# Minibinder design against phosphoribosyl-ATP diphosphatase

The target is phosphoribosyl-ATP diphosphatase.

Target sequence: MKSLLADVAGFHQVCDLPVLAKPQFVPERAALRSALLAEECQETVDALARGDMEKIADGLADVIYVAIGTALEFGIPLERVWAEVHRSNMAKVDPVTGKVVKRSDGKVLKPEGWTPPDVLGALAVED

Starting binder sequence: SPYDDAETLGEFLRALLAIVRDEPERYARNATRILEYLRARISDPGLRARISAAIAEIEAIARR

Predicted complex (target, then binder):
Amino acid sequence: MKSLLADVAGFHQVCDLPVLAKPQFVPERAALRSALLAEECQETVDALARGDMEKIADGLADVIYVAIGTALEFGIPLERVWAEVHRSNMAKVDPVTGKVVKRSDGKVLKPEGWTPPDVLGALAVED
Amino acid sequence: SPYDDAETLGEFLRALLAIVRDEPERYARNATRILEYLRARISDPGLRARISAAIAEIEAIARR
């Protein structure tokens, strides 16, 4: 995660694109980043529909690149947010089986004491 | 939602339309989908009308 954040931050700096230190909603950047993200996602979806492995790989990298850039432009501490999402996902693992337990309809079951990701808490931490 | 604020929504719509005008073949379809999603989450009739007008503008640009 850190090396990808540094790579994209370096690209933003040389392009004079925003990198914010603290979380902030920026409406005109939301429009621009929404358009970019939607394009990369659509190109990746189209590649998946064609089975085009080269374009799938390129599309996935572009989606991640644009997503990280969006986090930087809004001052989102993405490494901290990711850690909460990852913790919450891994907390679904049953400690007895080492596996996630699924209901017959495929719904992931949560063990006792499971908590959702604390995204607001991750956004509020100051460095 | 920050888009319930008229100034915030206005900044978003202006920037999105500018992107579509620059490259309509690239952005018009996805911009429309973004605005349909946004409109579905706003209850204020005036703000919904502004979003609908923006969608109509995008459709007009795309027909050229």
């Amino acid at each position: 995660m850190k090396s990808l954040l540094a790579d994209v931050a370096g690209f933003h700096q040389v392009c004079d694109l925003p990198v914010l230190a603290k979380p902030q909603f920026v409406p005109e950047r939301a429009a621009l980043r929404s358009a970019l993200l939607a394009e990369e996602c659509q190109e990746t979806v189209d590649a998946l529909a064609r089975g085009d492995m080269e374009k799938i790989a390129d599309g996935l990298a572009d989606v991640i690149y644009v997503a990280i850039g969006t986090a930087l432009e809004f001052g989102i501490p993405l490494e901290r947010v990711w850690a909460e999402v990852h913790r919450s996902n891994m907390a679904k693992v049953d400690p007895v089986t080492g596996k996630v337990v699924k209901r017959s309809d495929g719904k992931v079951l949560k063990p006792e004491g499971w908590t959702p990701p604390d995204v607001l808490g991750a956004l509020a931490v100051e460095d | 939602s920050p888009y319930d604020d008229a100034e915030t929504l206005g900044e978003f719509l202006r920037a999105l339309l500018a992107i579509v005008r620059d490259e309509p073949e690239r952005y018009a379809r996805n911009a429309t989908r973004i605005l349909e999603y946004l409109r579905a989450r706003i209850s204020d009739p005036g703000l919904r009308a502004r979003i609908s007008a923006a969608i109509a503008e995008i459709e007009a640009i795309a027909r050229r």

All structures and outcomes here come from computational modelling of the interface, and none has been confirmed by experiment.

## The first binder helix and the target's Pro27 region

Round 1 applies E11R/L16W to the starting design, and predicted binding is improved. The starting binder has no reliable placement on the target, whereas this one settles onto a target helix. Binder Arg11 lies against target Pro27 and Glu28 and forms a salt bridge with the latter, while binder Trp16, farther along the first helix, covers target Ala31, Ser34 and Ala35. Both charge pairing and a broad ring over small side chains are plausible gains, and this round cannot separate them. The design becomes the incumbent, the best so far.

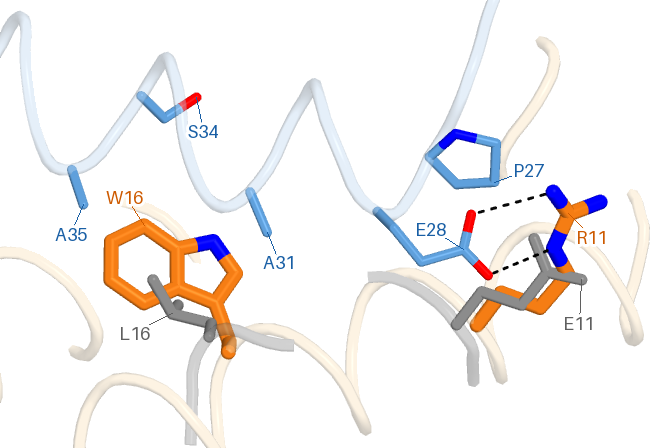
E11R/L16W, with old side chains in gray, new ones in orange, and target Pro27, Glu28, Ala31, Ser34 and Ala35 in blue. Throughout, dashed lines are the polar contacts of just the one model drawn; some don't hold up in repeat predictions, and the text doesn't count them.

Round 2 tries R11H, and computed binding goes down sharply. Arginine reached target Pro27 and Glu28, but with histidine the binder can no longer be placed with confidence. Histidine is shorter and mostly neutral, so it probably cannot replace the salt bridge. Arg11 stays.

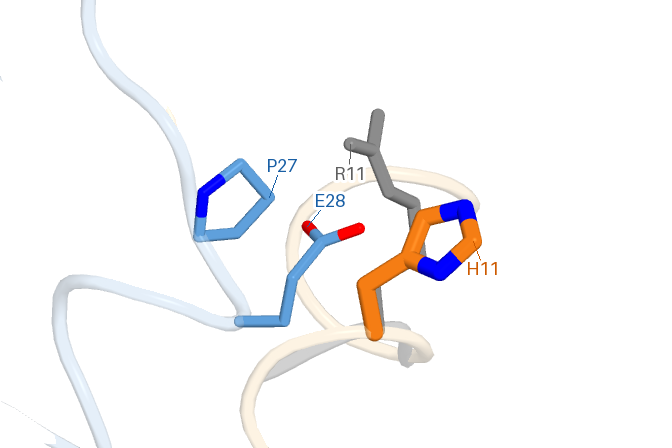
R11H beside target Pro27 and Glu28.

With F12I in round 3, predicted affinity is much lower. The incumbent's Phe12 rests on target Pro27, Ala30 and Ala31, and the isoleucine variant has no dependable docking position. A side chain that branches near the backbone may cover this small nonpolar patch less well than a flat ring. The substitution is dropped.

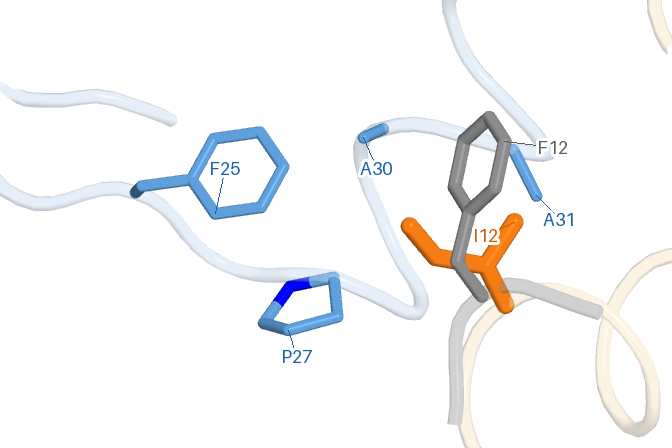
F12I with target Phe25, Pro27, Ala30 and Ala31.

Round 4 makes the reversion R11E, and predicted binding is greatly reduced. The binder's placement becomes uncertain again, plausibly because an acid now faces target Glu28 in place of its salt-bridge partner. Since Trp16 is still present, the tryptophan alone is not enough to secure the modelled interface. The incumbent keeps arginine.

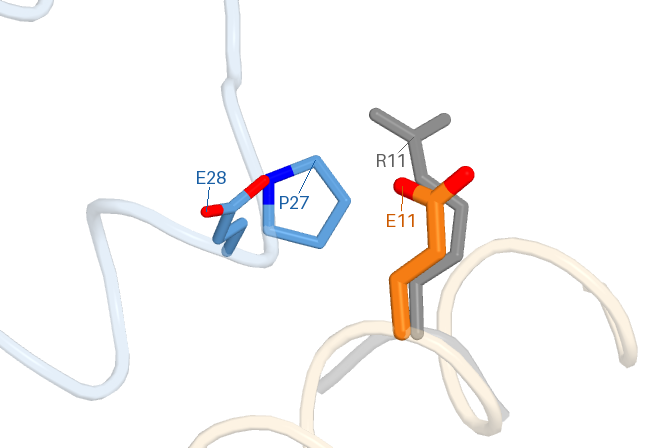
R11E near target Pro27 and Glu28.

In round 5, F12W/N30P decreases predicted affinity. Binder Trp12 still meets target Pro27 and Ala31 but lacks phenylalanine's contact with Ala30. On the binder's second helix, Asn30 touched target Ala38, whereas Pro30 has no consistent partner. Proline also lacks the backbone amide hydrogen that helices use for hydrogen bonding. Either substitution could be responsible, and neither is kept.

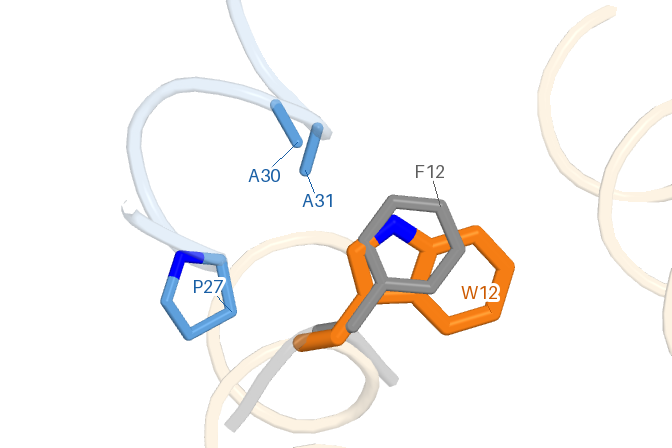
F12W against target Pro27, Ala30 and Ala31.

Round 6 introduces F12Y, and computed binding goes up. Tyrosine sits on the same target residues as phenylalanine: Pro27, Ala30 and Ala31. Its hydroxyl may suit a partly exposed edge of the patch, but no new hydrogen bond is seen, and the contacts do not explain the gain. Tyr12 joins the incumbent.

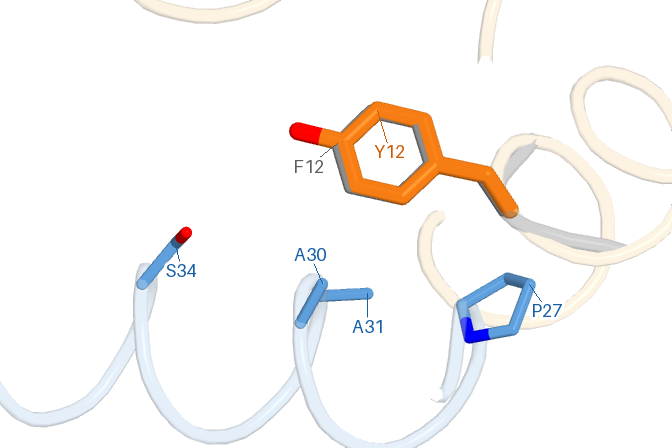
F12Y with target Pro27, Ala30, Ala31 and Ser34.

After R11T in round 7, predicted affinity is lower. Threonine remains in contact with target Pro27 and Glu28, but it is short and uncharged, and the salt bridge disappears. This suggests that touching these residues supplies only part of what arginine offers. Arg11 is retained.

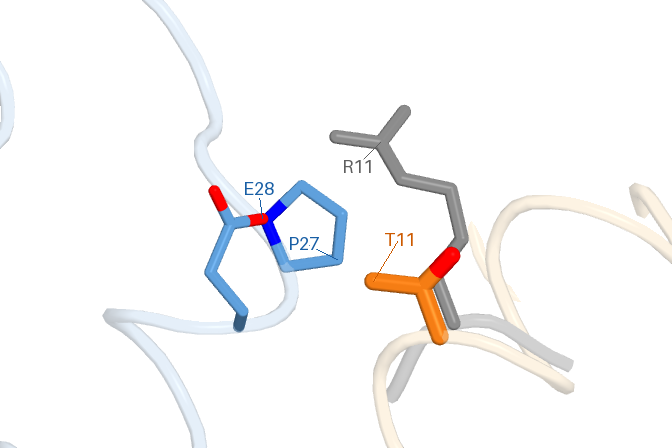
R11T next to target Pro27 and Glu28.

## Aromatic residues facing target Phe25 and Ala35

Round 8 tests Y3F, and predicted binding is reduced. Position 3 lies in the loop at the binder's N-terminus, where either ring leans on target Phe25. Only the hydroxyl is removed, and the unchanged contact gives no clear reason for the loss. Tyr3 remains in place.

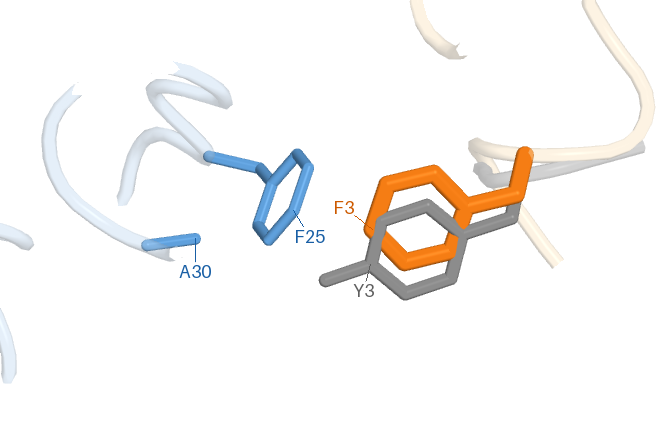
Y3F with target Phe25 and Ala30.

Round 9 makes the same exchange on the binder's second helix, Y27F, and predicted affinity increases. Both rings contact target Ala35, so no new partner accounts for the difference. A wholly nonpolar ring may be better suited to the surroundings of that methyl group, where a hydroxyl could be costly to bury. Phe27 is carried forward.

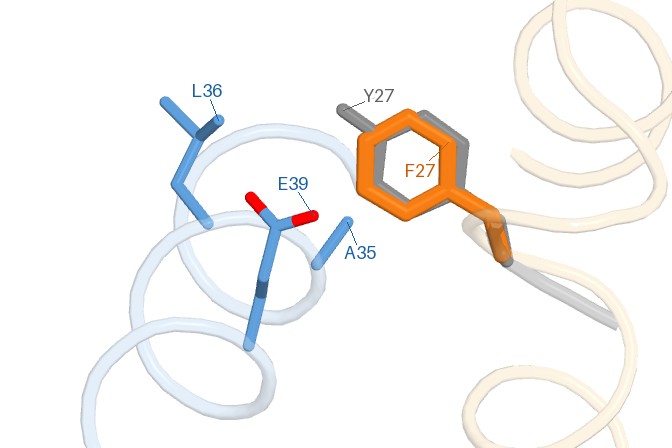
Y27F near target Ala35, Leu36 and Glu39.

## The target surface from Pro27 to Ala31

With Y12V in round 10, computed binding goes down steeply. Tyrosine spans target Pro27, Ala30 and Ala31, while valine reaches only Pro27. Together with the isoleucine result, this suggests that branched aliphatic side chains lack the reach or shape for this patch. The incumbent keeps Tyr12.

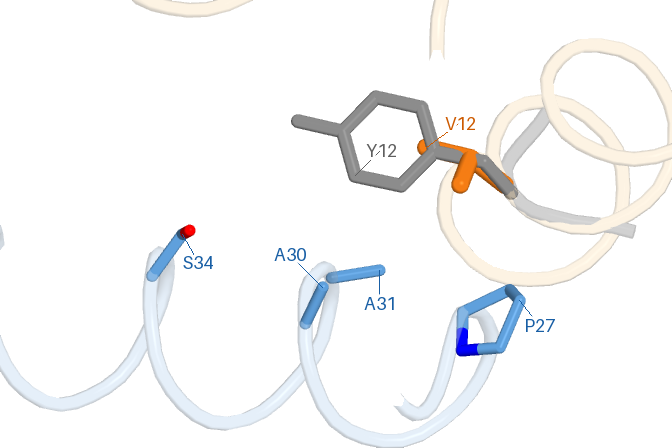
Y12V beside target Pro27, Ala30, Ala31 and Ser34.

Round 11 tries R11N, and predicted affinity is far lower. Like threonine, asparagine touches target Pro27 and Glu28 without forming arginine's salt bridge. A neutral polar group appears to be a poor replacement for the positive charge, although the contacts do not show why the loss is larger than with threonine. The substitution is discarded.

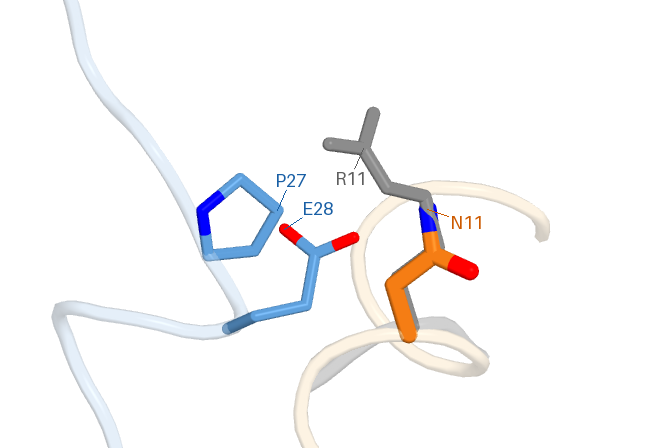
R11N with target Pro27 and Glu28.

In round 12, R11E/Y12F greatly reduces predicted binding. Binder Phe12 preserves the contacts with target Pro27, Ala30 and Ala31. Binder Glu11 still touches Pro27, but puts a negative charge close to target Glu28, where the salt bridge used to be. Rounds 4 and 6 suggest that both reversions cost something, with charge repulsion probably the larger part. The incumbent is unchanged.

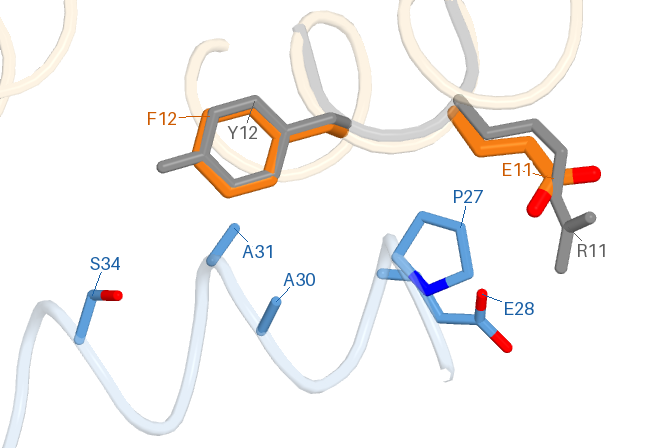
R11E/Y12F with target Pro27, Glu28, Ala30, Ala31 and Ser34.

## The target helix from Ser34 to Glu39

Round 13 places I34H in the binder's second helix, and predicted affinity decreases sharply. Histidine touches target Ser34, as isoleucine did, but the effect spreads to a neighbour: binder Asn30 gains a hydrogen bond to the backbone of target Ala35 and loses its contact with Ala38. The polar ring may shift how the helices meet, at a cost that the new bond does not repay. Ile34 stays.

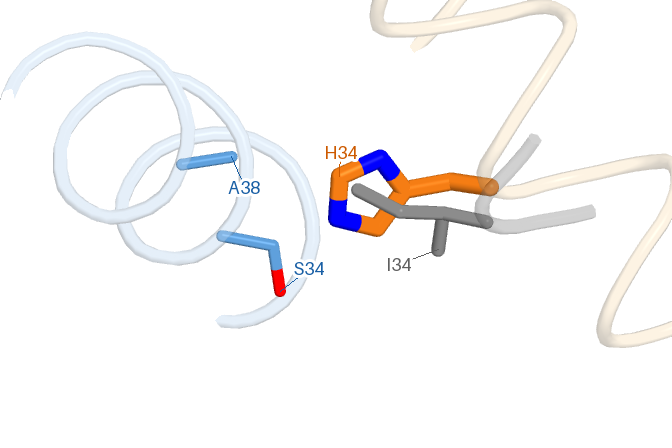
I34H near target Ser34 and Ala38.

Round 14 combines W16L/R26V, and computed binding goes down by a wide margin. In the incumbent, Trp16 covers target Ala31, Ser34 and Ala35, and Arg26 on the second helix forms a salt bridge with target Glu39. The variant has no trustworthy placement at all. Because a large ring and a charge pair are removed together, the loss cannot be assigned to either. Both substitutions are set aside.

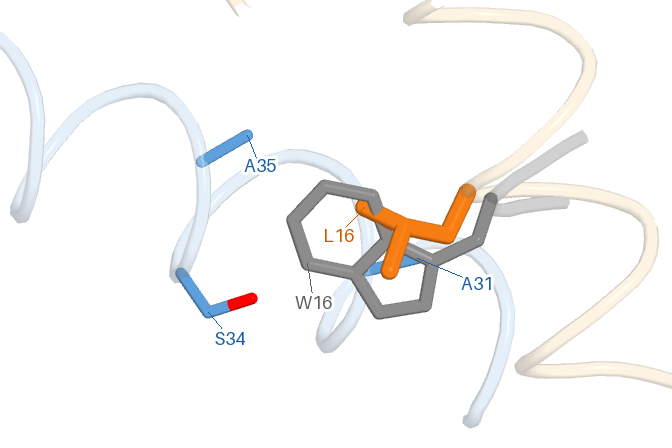
W16L against target Ala31, Ser34 and Ala35.

With I34Y in round 15, predicted affinity is much lower. Tyrosine keeps isoleucine's contact with target Ser34 and also reaches Ala38. However, binder Trp16 loses touch with target Ser34, and binder Asn30 with target Ala38. As with histidine, a ring here seems to displace its neighbours, so the incumbent retains the more compact isoleucine.

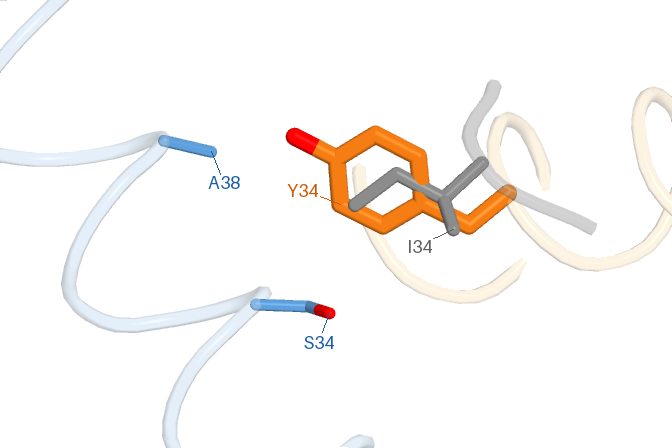
I34Y beside target Ser34 and Ala38.

## The first binder helix along target Phe25 to Ala35

Round 16 applies T8V/T32V, and predicted binding is improved. On the binder's first helix, Val8 meets target Phe25 and Pro27 just as threonine did, with a methyl group replacing the hydroxyl, which may better suit those nonpolar rings. Binder position 32, on the second helix, has no persistent target contact before or after, so any effect there is probably indirect. Neither substitution is tested alone, and both enter the incumbent.

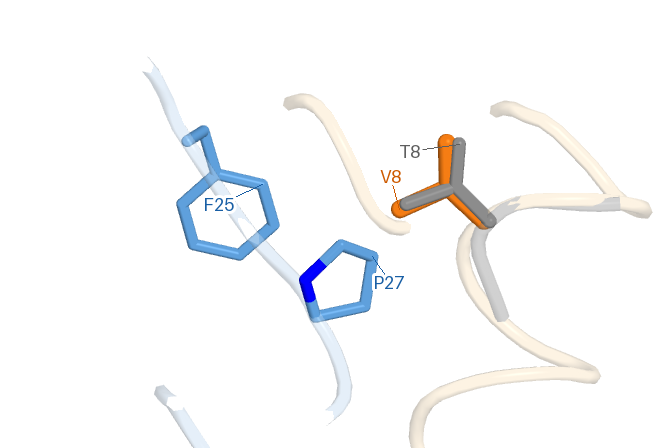
T8V with target Phe25 and Pro27.

In round 17, W16V makes predicted affinity far lower. Valine holds on to target Ala31 but loses tryptophan's contacts with Ser34 and Ala35. Unlike round 14, this change isolates binder position 16, and it supports the inference that the broad indole ring matters by spanning a turn of the target helix. Trp16 is kept.

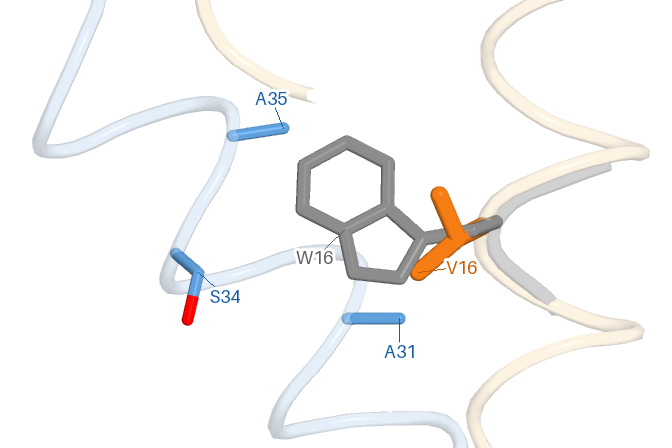
W16V near target Ala31, Ser34 and Ala35.

## The interface as a whole

The best design is the incumbent from round 16. It carries T8V/E11R/F12Y/L16W/Y27F/T32V, and its predicted affinity is far higher than that of the starting design.

Final binder sequence: SPYDDAEVLGRYLRAWLAIVRDEPERFARNAVRILEYLRARISDPGLRARISAAIAEIEAIARR

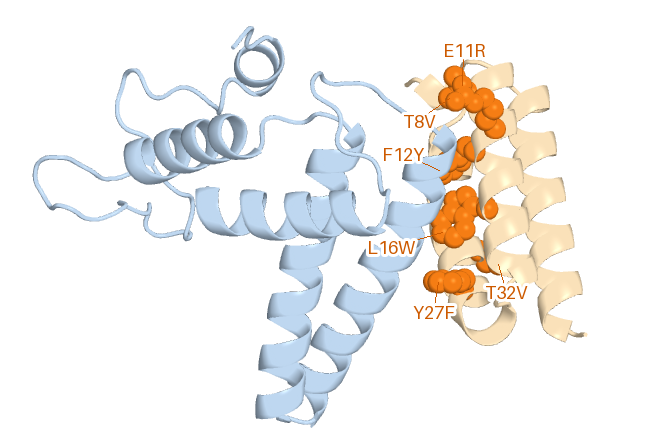
The final complex, with the target in pale blue, the binder in pale orange, and side chains that differ from the start as orange spheres.

The predictions favor a binder that covers the small side chains of the target helix with rings and other nonpolar groups, and pairs an arginine with the glutamate at each end. The clearest preferences are on the binder's first helix: a long, positive side chain at 11 for target Glu28, an aromatic ring at 12 (preferably tyrosine) over Pro27, Ala30 and Ala31, and tryptophan at 16 across Ala31, Ser34 and Ala35.

Around these, the predictions favor binder Phe27 against target Ala35, Ile34 against target Ser34, and Tyr3 against target Phe25. Binder Val8 near target Phe25 and Pro27, Arg26 paired with target Glu39, and Asn30 on target Ala38 are reasonable to keep, though each is changed only alongside another position. The confidently modelled final interface also includes untested contacts: binder Pro2 with target Phe25, Ala15 with target Glu28, and Ile19 with target Ala31 and Leu32.

For predicted binding, the choices to avoid in the binder are acidic or shorter neutral residues at 11, valine or isoleucine at 12, a small side chain at 16, rings at 34, and probably proline within the second helix. Tyrosine's hydroxyl needs judging site by site, since the predictions favor it at 3 and 12 and disfavor it at 27.